A minibinder for Anaerococcus phosphoenolpyruvate–glycerone phosphotransferase

The starting design is a 63-residue minibinder that lays two helices against its target, phosphoenolpyruvate–glycerone phosphotransferase from Anaerococcus. All the structures and binding effects described here are computed, with none measured.

Target sequence: MINILIASHSKDLAKGLSDIIGQMTTDVRIEYSGGDDEGNLGSNFEEIFAKMNELAPEGLVVFFDMGSSMMNVETAYSMLDEDLKEKVLIAGSPLVESALEISLSINEETSLDDIKEKISSYKFNKLD

Starting binder: SKNLTRAERKREKQEAFVKETQRNIRGRRRAFKAKGVTDKDEINETIGGFIEMVEREWPRRFQ

The binder's first helix runs from a target loop onto a hydrophobic patch. Its Glu20 and Asn24 hydrogen-bond to backbone around target Ser43, Arg28 lies across target Phe45 and Thr75, and Ala31 and Phe32 meet target Phe49 and Met79, respectively. Binder Arg30 and Lys35 form salt bridges with target Glu46 and Asp81. From the second helix, Phe50, Met53, Val54 and Glu57 gather around target Met71.

The first round combines F32E and M53Y, and the variant is expected to be a weaker binder than the start. On the second helix, Tyr53 keeps methionine's contact with target Met71, reaches target Gly67 and Ser68, and hydrogen-bonds to the latter's backbone. Binder Glu32 still lies against target Met79, but offers it a carboxylate in place of an aromatic ring. That mismatch may outweigh the added contacts, though the two swaps cannot be judged separately. Neither is kept.

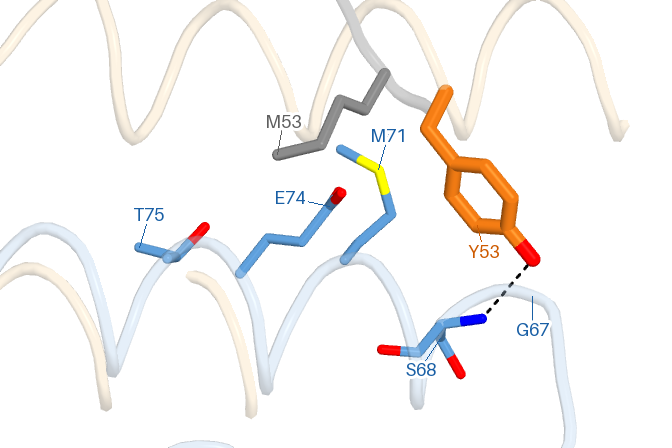
M53Y near target Gly67, Ser68, Met71, Glu74 and Thr75, with the old side chain gray, the new one orange and target residues blue, as in all the close-ups. In every panel, a dashed line is a polar contact in that particular model; a bond that most other predictions lack is treated as absent in the text.

Next comes E20N, which is predicted to boost binding. The shorter, neutral side chain preserves the contact with target Gly42 and the hydrogen bond to the Ser43 backbone, while giving up the bond to Ser68. Nearby, binder Lys19 gains a salt bridge with target Glu38, although binder Arg28 lets go of target Met71 and Thr75. This target loop carries Asp36, Asp37 and Glu38, so removing a negative charge beside it plausibly helps. The variant becomes the best design so far.

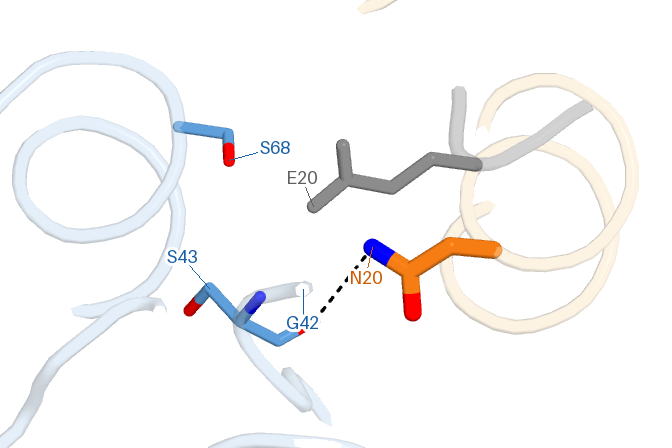
E20N beside target Gly42, Ser43 and Ser68.

With G27T, predicted affinity falls sharply. Binder Gly27, in the first helix, only grazes target Phe45 and Glu46, and the threonine variant cannot be placed reliably on the target. Threonine branches at its beta carbon, right beside the backbone, which may be awkward where the helix passes so close to the target. Glycine stays.

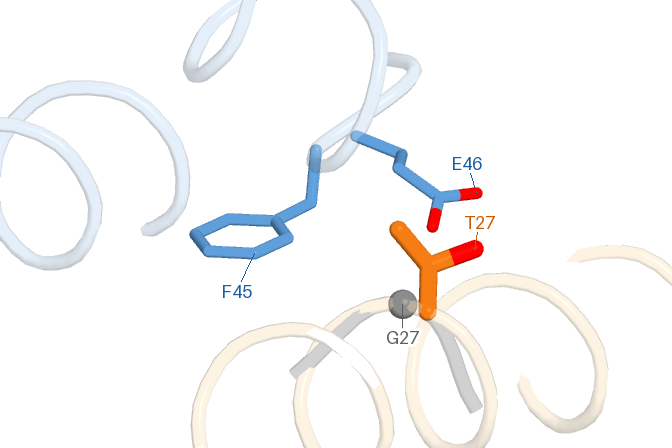
G27T laid onto the earlier design's pose, with target Phe45 and Glu46.

The pair N24Y and K35S ranks far lower than the best design so far and is dropped. Binder Asn24 had hydrogen-bonded to the backbone of target Ser43 and Phe45, while Lys35 held the backbone of target Met79 and the charge of Asp81. No dependable pose emerges for the variant. Tyrosine is probably unable to copy the small amide's bonds, and serine cannot make a salt bridge, so either swap could be responsible.

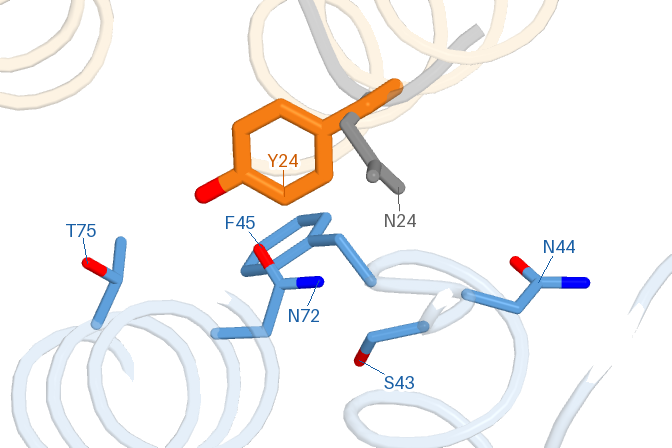
N24Y superimposed on the earlier pose, among target Ser43, Asn44, Phe45, Asn72 and Thr75.

R28I and V54A come together, and predicted affinity rises. Binder Arg28 had touched target Phe45 and hydrogen-bonded to Asn72. Isoleucine loses that bond but nestles among target Phe45, Thr75 and Met79, a largely nonpolar site that seems suited to a compact hydrocarbon. On the second helix, Ala54 touches target Met71, which valine was no longer doing consistently. Binder Arg23 also gains salt bridges with target Asp37 and Glu38. The credit belongs to the pair, and both swaps are carried forward.

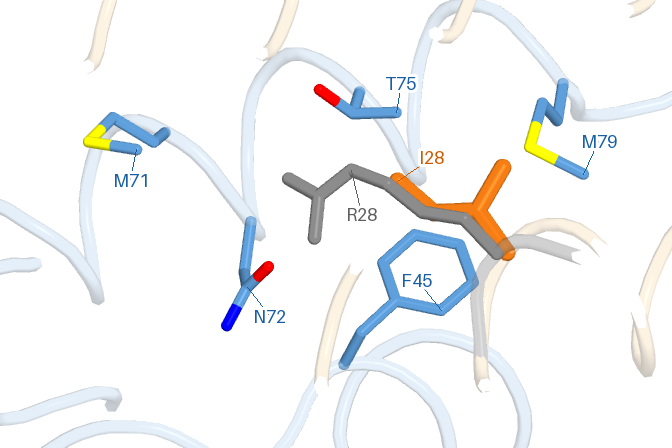
R28I with target Phe45, Met71, Asn72, Thr75 and Met79.

K19H is predicted to be harmless, but brings no gain. Binder Lys19 has only a glancing contact with target Glu38 at this stage, and histidine finds no lasting partner. This end of the first helix appears to contribute little, and the lysine is retained.

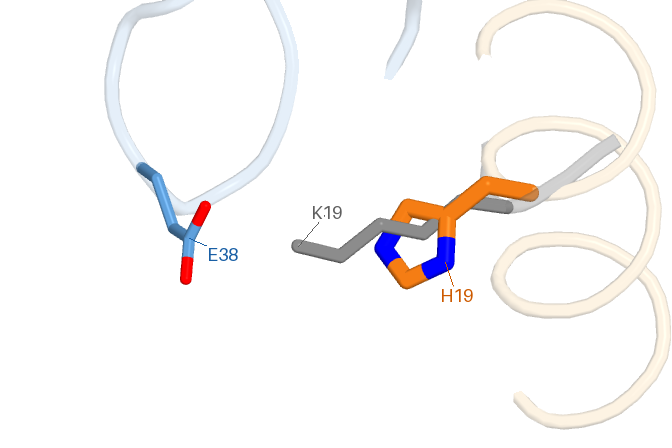
K19H near target Glu38.

The following round, R23Q with P59K, is predicted to be helpful. Binder Arg23 gives up its salt bridges with target Asp37 and Glu38, leaving a glutamine that just brushes target Asp36 and Asp37. Binder position 59 makes no sustained contact as either residue. The contacts do not explain the gain. Replacing a proline may steady the second helix, but that swap is not tested alone. Both enter the best design so far.

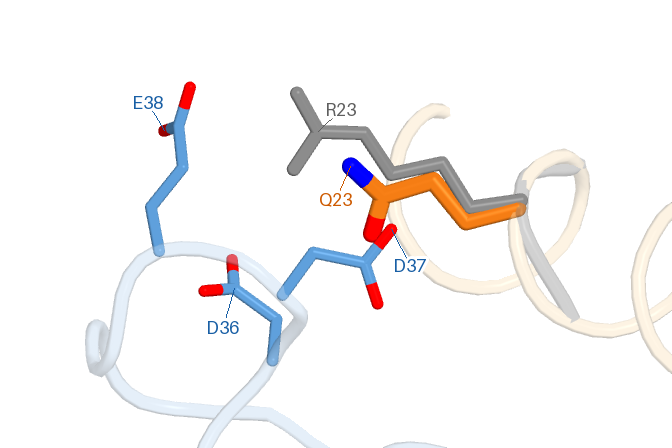
R23Q alongside target Asp36, Asp37 and Glu38.

N24E is predicted to diminish binding greatly. Glutamate still hydrogen-bonds to the backbone of target Phe45 and adds a bond to Asn72, but loses asparagine's bond to the Ser43 backbone. Binder Asn20 also comes away from target Gly42 and Ser43. An amide can both donate and accept hydrogen bonds, whereas a carboxylate only accepts, and that difference, with the extra length, probably spoils the fit to the loop. Asn24 remains.

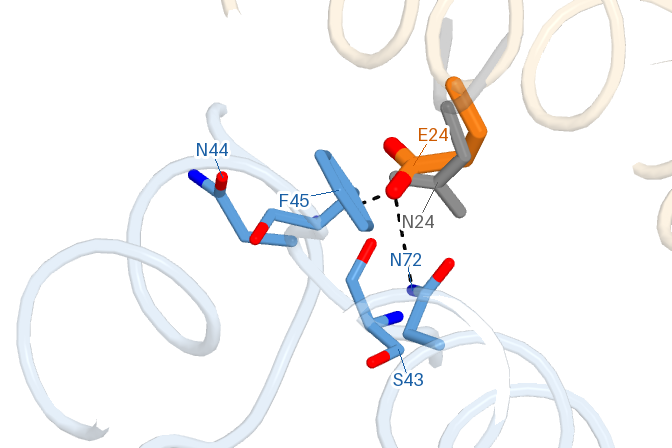
N24E with target Ser43, Asn44, Phe45 and Asn72.

Q22M with F50Y leaves predicted affinity about where it was. Binder position 22 has no regular target partner before or after. Tyr50, on the second helix, covers target Met71, Asn72 and Thr75 as phenylalanine did and adds a hydrogen bond to Asn72, while binder Met53 loses touch with target Glu74. Neither swap is adopted.

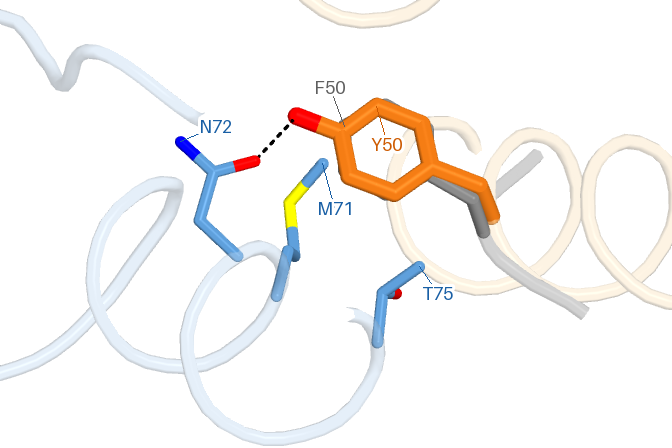
F50Y against target Met71, Asn72 and Thr75.

A variant carrying N20I and Q23R ranks lower and is set aside. Isoleucine has no side-chain group to replace the hydrogen bond from binder Asn20 to the target Ser43 backbone, and it only skims that loop. The restored binder Arg23 does not recover its earlier salt bridges, and Lys19 loses its own with target Glu38. The missing backbone bond is a likely cause, though the pairing leaves that open.

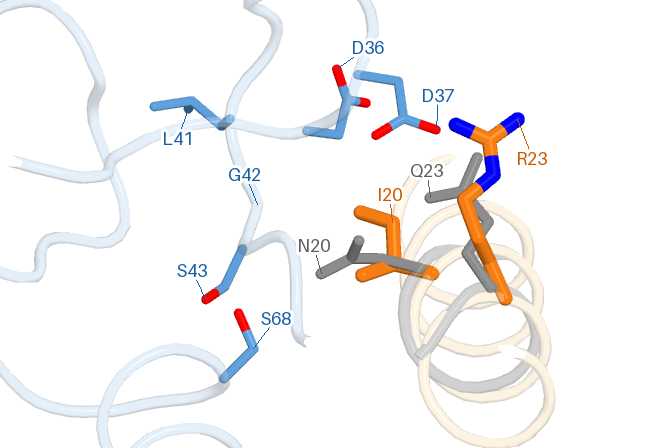
N20I and Q23R near target Asp36, Asp37, Leu41, Gly42, Ser43 and Ser68.

N24Y returns, now with E57L, and the result is expected to be a much weaker binder. The swaps remove the amide that holds the backbone of target Ser43 and Phe45, and the second-helix glutamate that rests on target Gly67. The modelled complex is too uncertain to show new contacts. Suspicion falls on Tyr24, shared with an earlier pair that fared similarly, but it is not isolated in either. The pair is discarded.

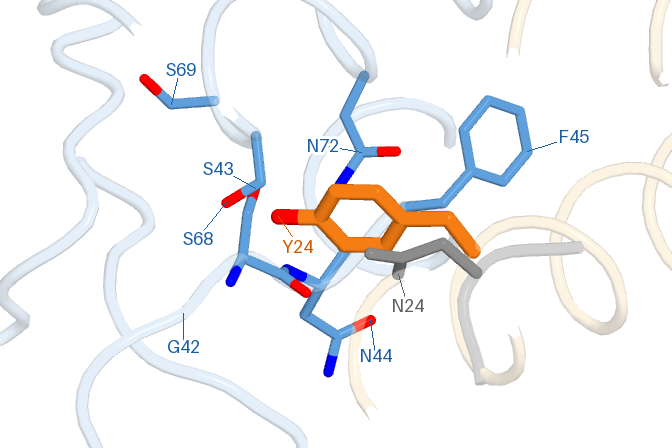
N24Y laid onto the earlier pose, with target Gly42, Ser43, Asn44, Phe45, Ser68, Ser69 and Asn72.

On its own, F50Y ranks level with the best design so far. The ring again sits on target Met71, Asn72 and Thr75, with an added hydrogen bond to Asn72. That bond may only repay the cost of taking the hydroxyl out of water. Phenylalanine stays.

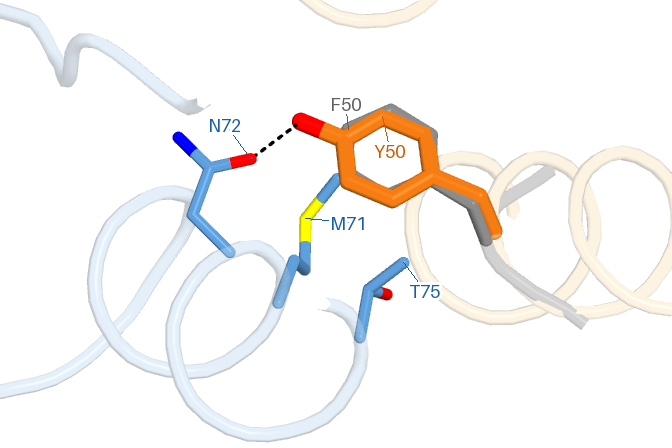
F50Y alone, beside target Met71, Asn72 and Thr75.

Combining I28Y with F50Y is predicted to be harmful. Binder Tyr28 keeps contact with target Phe45 and Thr75 and hydrogen-bonds to Asn72 and Thr75, but loses Met79. Binder Tyr50 leaves target Asn72 and Thr75 and now lies on Ser68 and Met71. Binder Arg30 and Lys35 also lose their packing against target Glu46 and Phe49. Since F50Y alone is neutral, the larger ring at position 28 is the likely disturbance. Neither swap is kept.

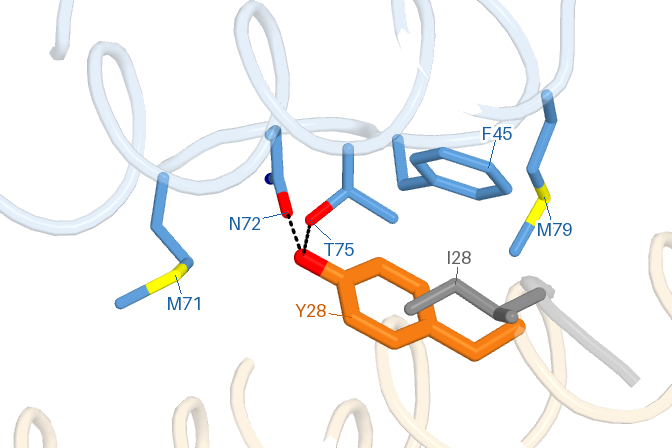
I28Y among target Phe45, Met71, Asn72, Thr75 and Met79.

G27H makes little difference to predicted binding. Where glycine hardly met the target, histidine leans on target Phe45 and Glu46 and hydrogen-bonds to Asp37. In exchange, packing is lost between binder Asn24 and target Asn72, and between binder Arg30 and target Glu46. The position can evidently take a sizeable side chain, perhaps because histidine is unbranched at the beta carbon. With no net gain, Gly27 is retained.

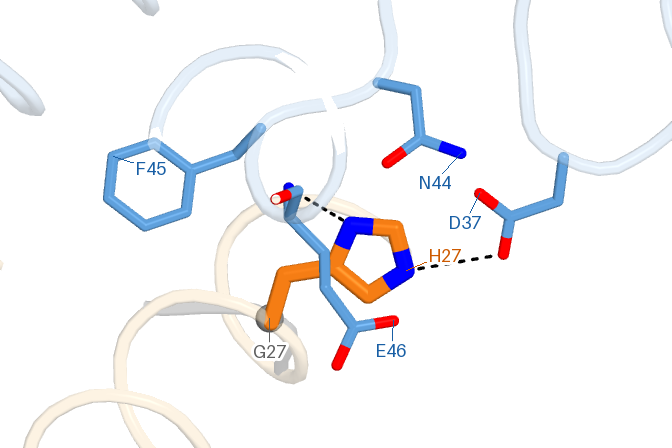
G27H with target Asp37, Asn44, Phe45 and Glu46.

After N20T and K35R, predicted affinity falls. Binder Arg35 reproduces lysine's contacts with target Phe49, Met79 and Asp81. Binder Thr20, however, loses asparagine's hold on target Gly42 and the Ser43 backbone, making only faint contact with Asp36 and Ser43. This points to position 20 without proving it, and suggests that polarity alone is not enough there. Both swaps are left behind.

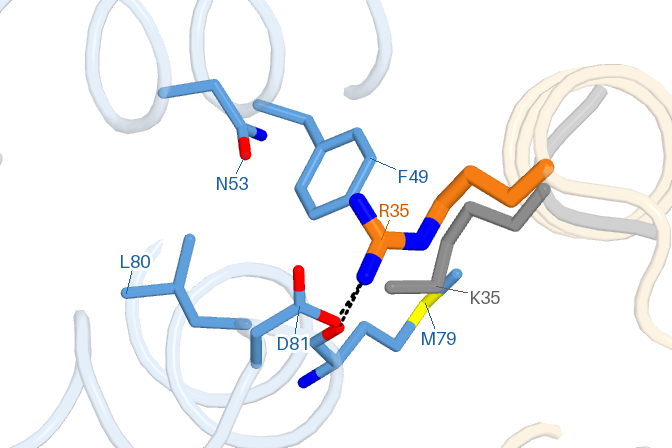
K35R near target Phe49, Asn53, Met79, Leu80 and Asp81.

The N24M variant ranks far lower. Methionine rests against target Ser43, Ser68 and Asn72, but makes none of asparagine's hydrogen bonds to the backbone of Ser43 and Phe45. Filling the space apparently cannot compensate for leaving those backbone groups without their partner, so Asn24 stays.

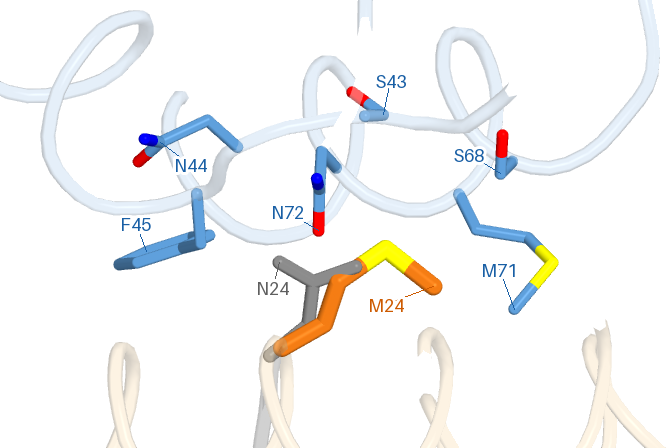
N24M among target Ser43, Asn44, Phe45, Ser68, Met71 and Asn72.

G27V is predicted to be very harmful and is not kept. Valine makes fuller contact with target Phe45 and Glu46 than glycine does, yet binder Asn20, Asn24 and Arg30 lose their packing on target Gly42, Asn72 and Glu46, respectively. Valine shares threonine's beta branch, which histidine lacks, so bulk right beside the backbone may be levering the helix out of position.

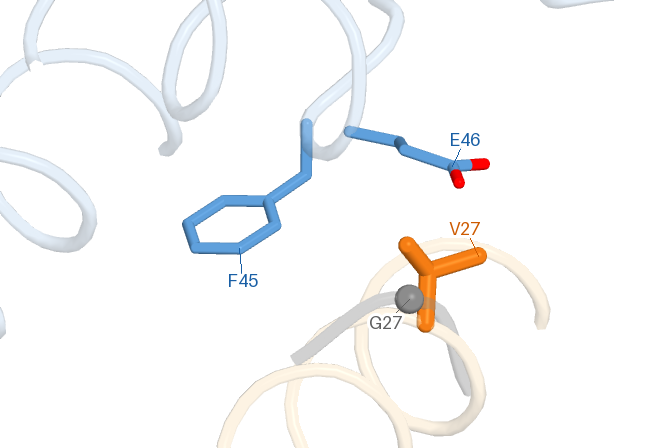
G27V against target Phe45 and Glu46.

Together, I28T and F32V are expected to give a far weaker binder. Binder Ile28 had touched target Phe45, Thr75 and Met79, and Phe32 had also covered that methionine. Neither smaller replacement stays in contact with the target, and the binder shifts its pose. The patch seems to need enough nonpolar bulk to seat the helix, though each swap's share is unknown. The best design so far is unchanged.

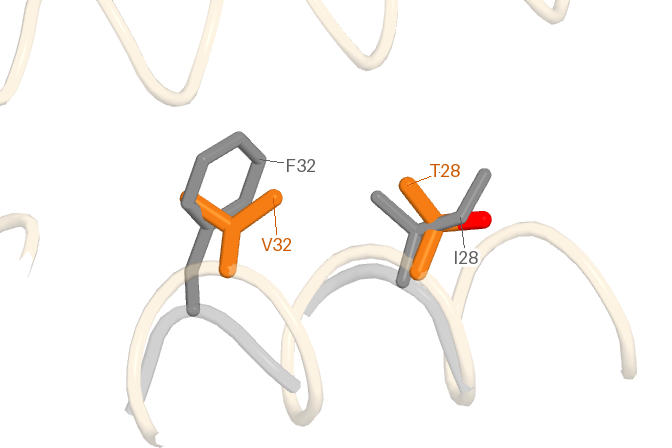
I28T and F32V, with the old binder laid onto the new pose and no target residue close enough to draw.

With I28Y alone, predicted affinity falls steeply. Tyrosine keeps target Phe45 and Thr75 and hydrogen-bonds to Asn72, but again loses Met79. Binder Asn24, Arg30 and Lys35 all lose some packing, as though the ring were too large for the site. The drop is greater than when F50Y accompanied it, hinting that these two binder positions influence each other. Isoleucine stays.

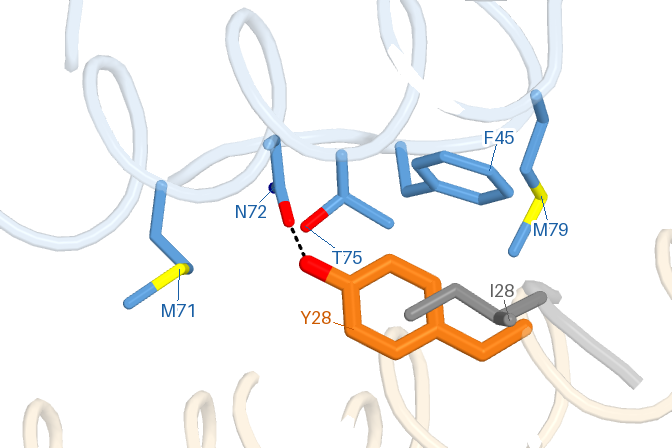
I28Y alone, with target Phe45, Met71, Asn72, Thr75 and Met79.

The best design overall carries E20N, R23Q, R28I, V54A and P59K. It ranks far higher than the start, and its interface is predicted with confidence.

Final binder: SKNLTRAERKREKQEAFVKNTQQNIRGIRRAFKAKGVTDKDEINETIGGFIEMAEREWKRRFQ

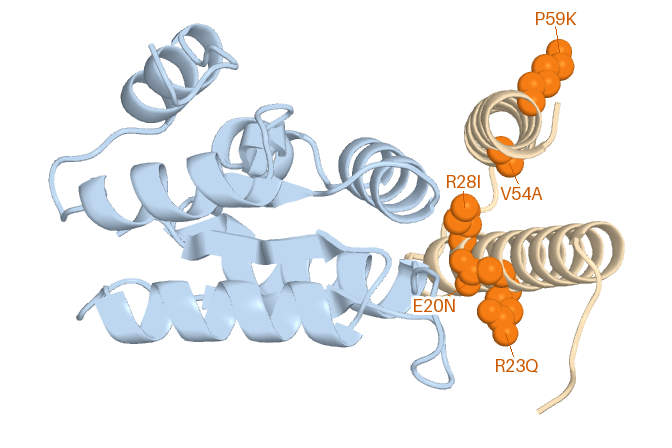
The whole final complex, with the target pale blue, the binder pale orange and the side chains that differ from the start as orange spheres.

The predictions favor a binder that meets the target's Gly42 to Phe45 backbone with short, neutral amides. Asn24 is the clearest case, since glutamate or methionine alone is very costly there. Asn20 is preferred to glutamate, and pairs placing isoleucine or threonine there rank lower. Further along the helix, the favored arrangement is nonpolar, with a medium-sized aliphatic residue such as Ile28 among target Phe45, Thr75 and Met79, backed by binder Ala31 and Phe32. Binder Arg30 and Lys35 supply positive charges for target Glu46 and Asp81, though their value is not tested separately. On the second helix, phenylalanine or tyrosine serves at position 50, joining Met53 and Ala54 around target Met71.

The predictions argue against beta-branched residues at binder position 27 and tyrosine at 28. On the evidence of paired swaps, they also disfavor shrinking the residues over target Met79 or placing an acid there. Binder positions 19 and 22 appear tolerant. Extra hydrogen bonds to target Asn72 bring no predicted gain, so keeping the backbone bonds and the hydrophobic fit comes first.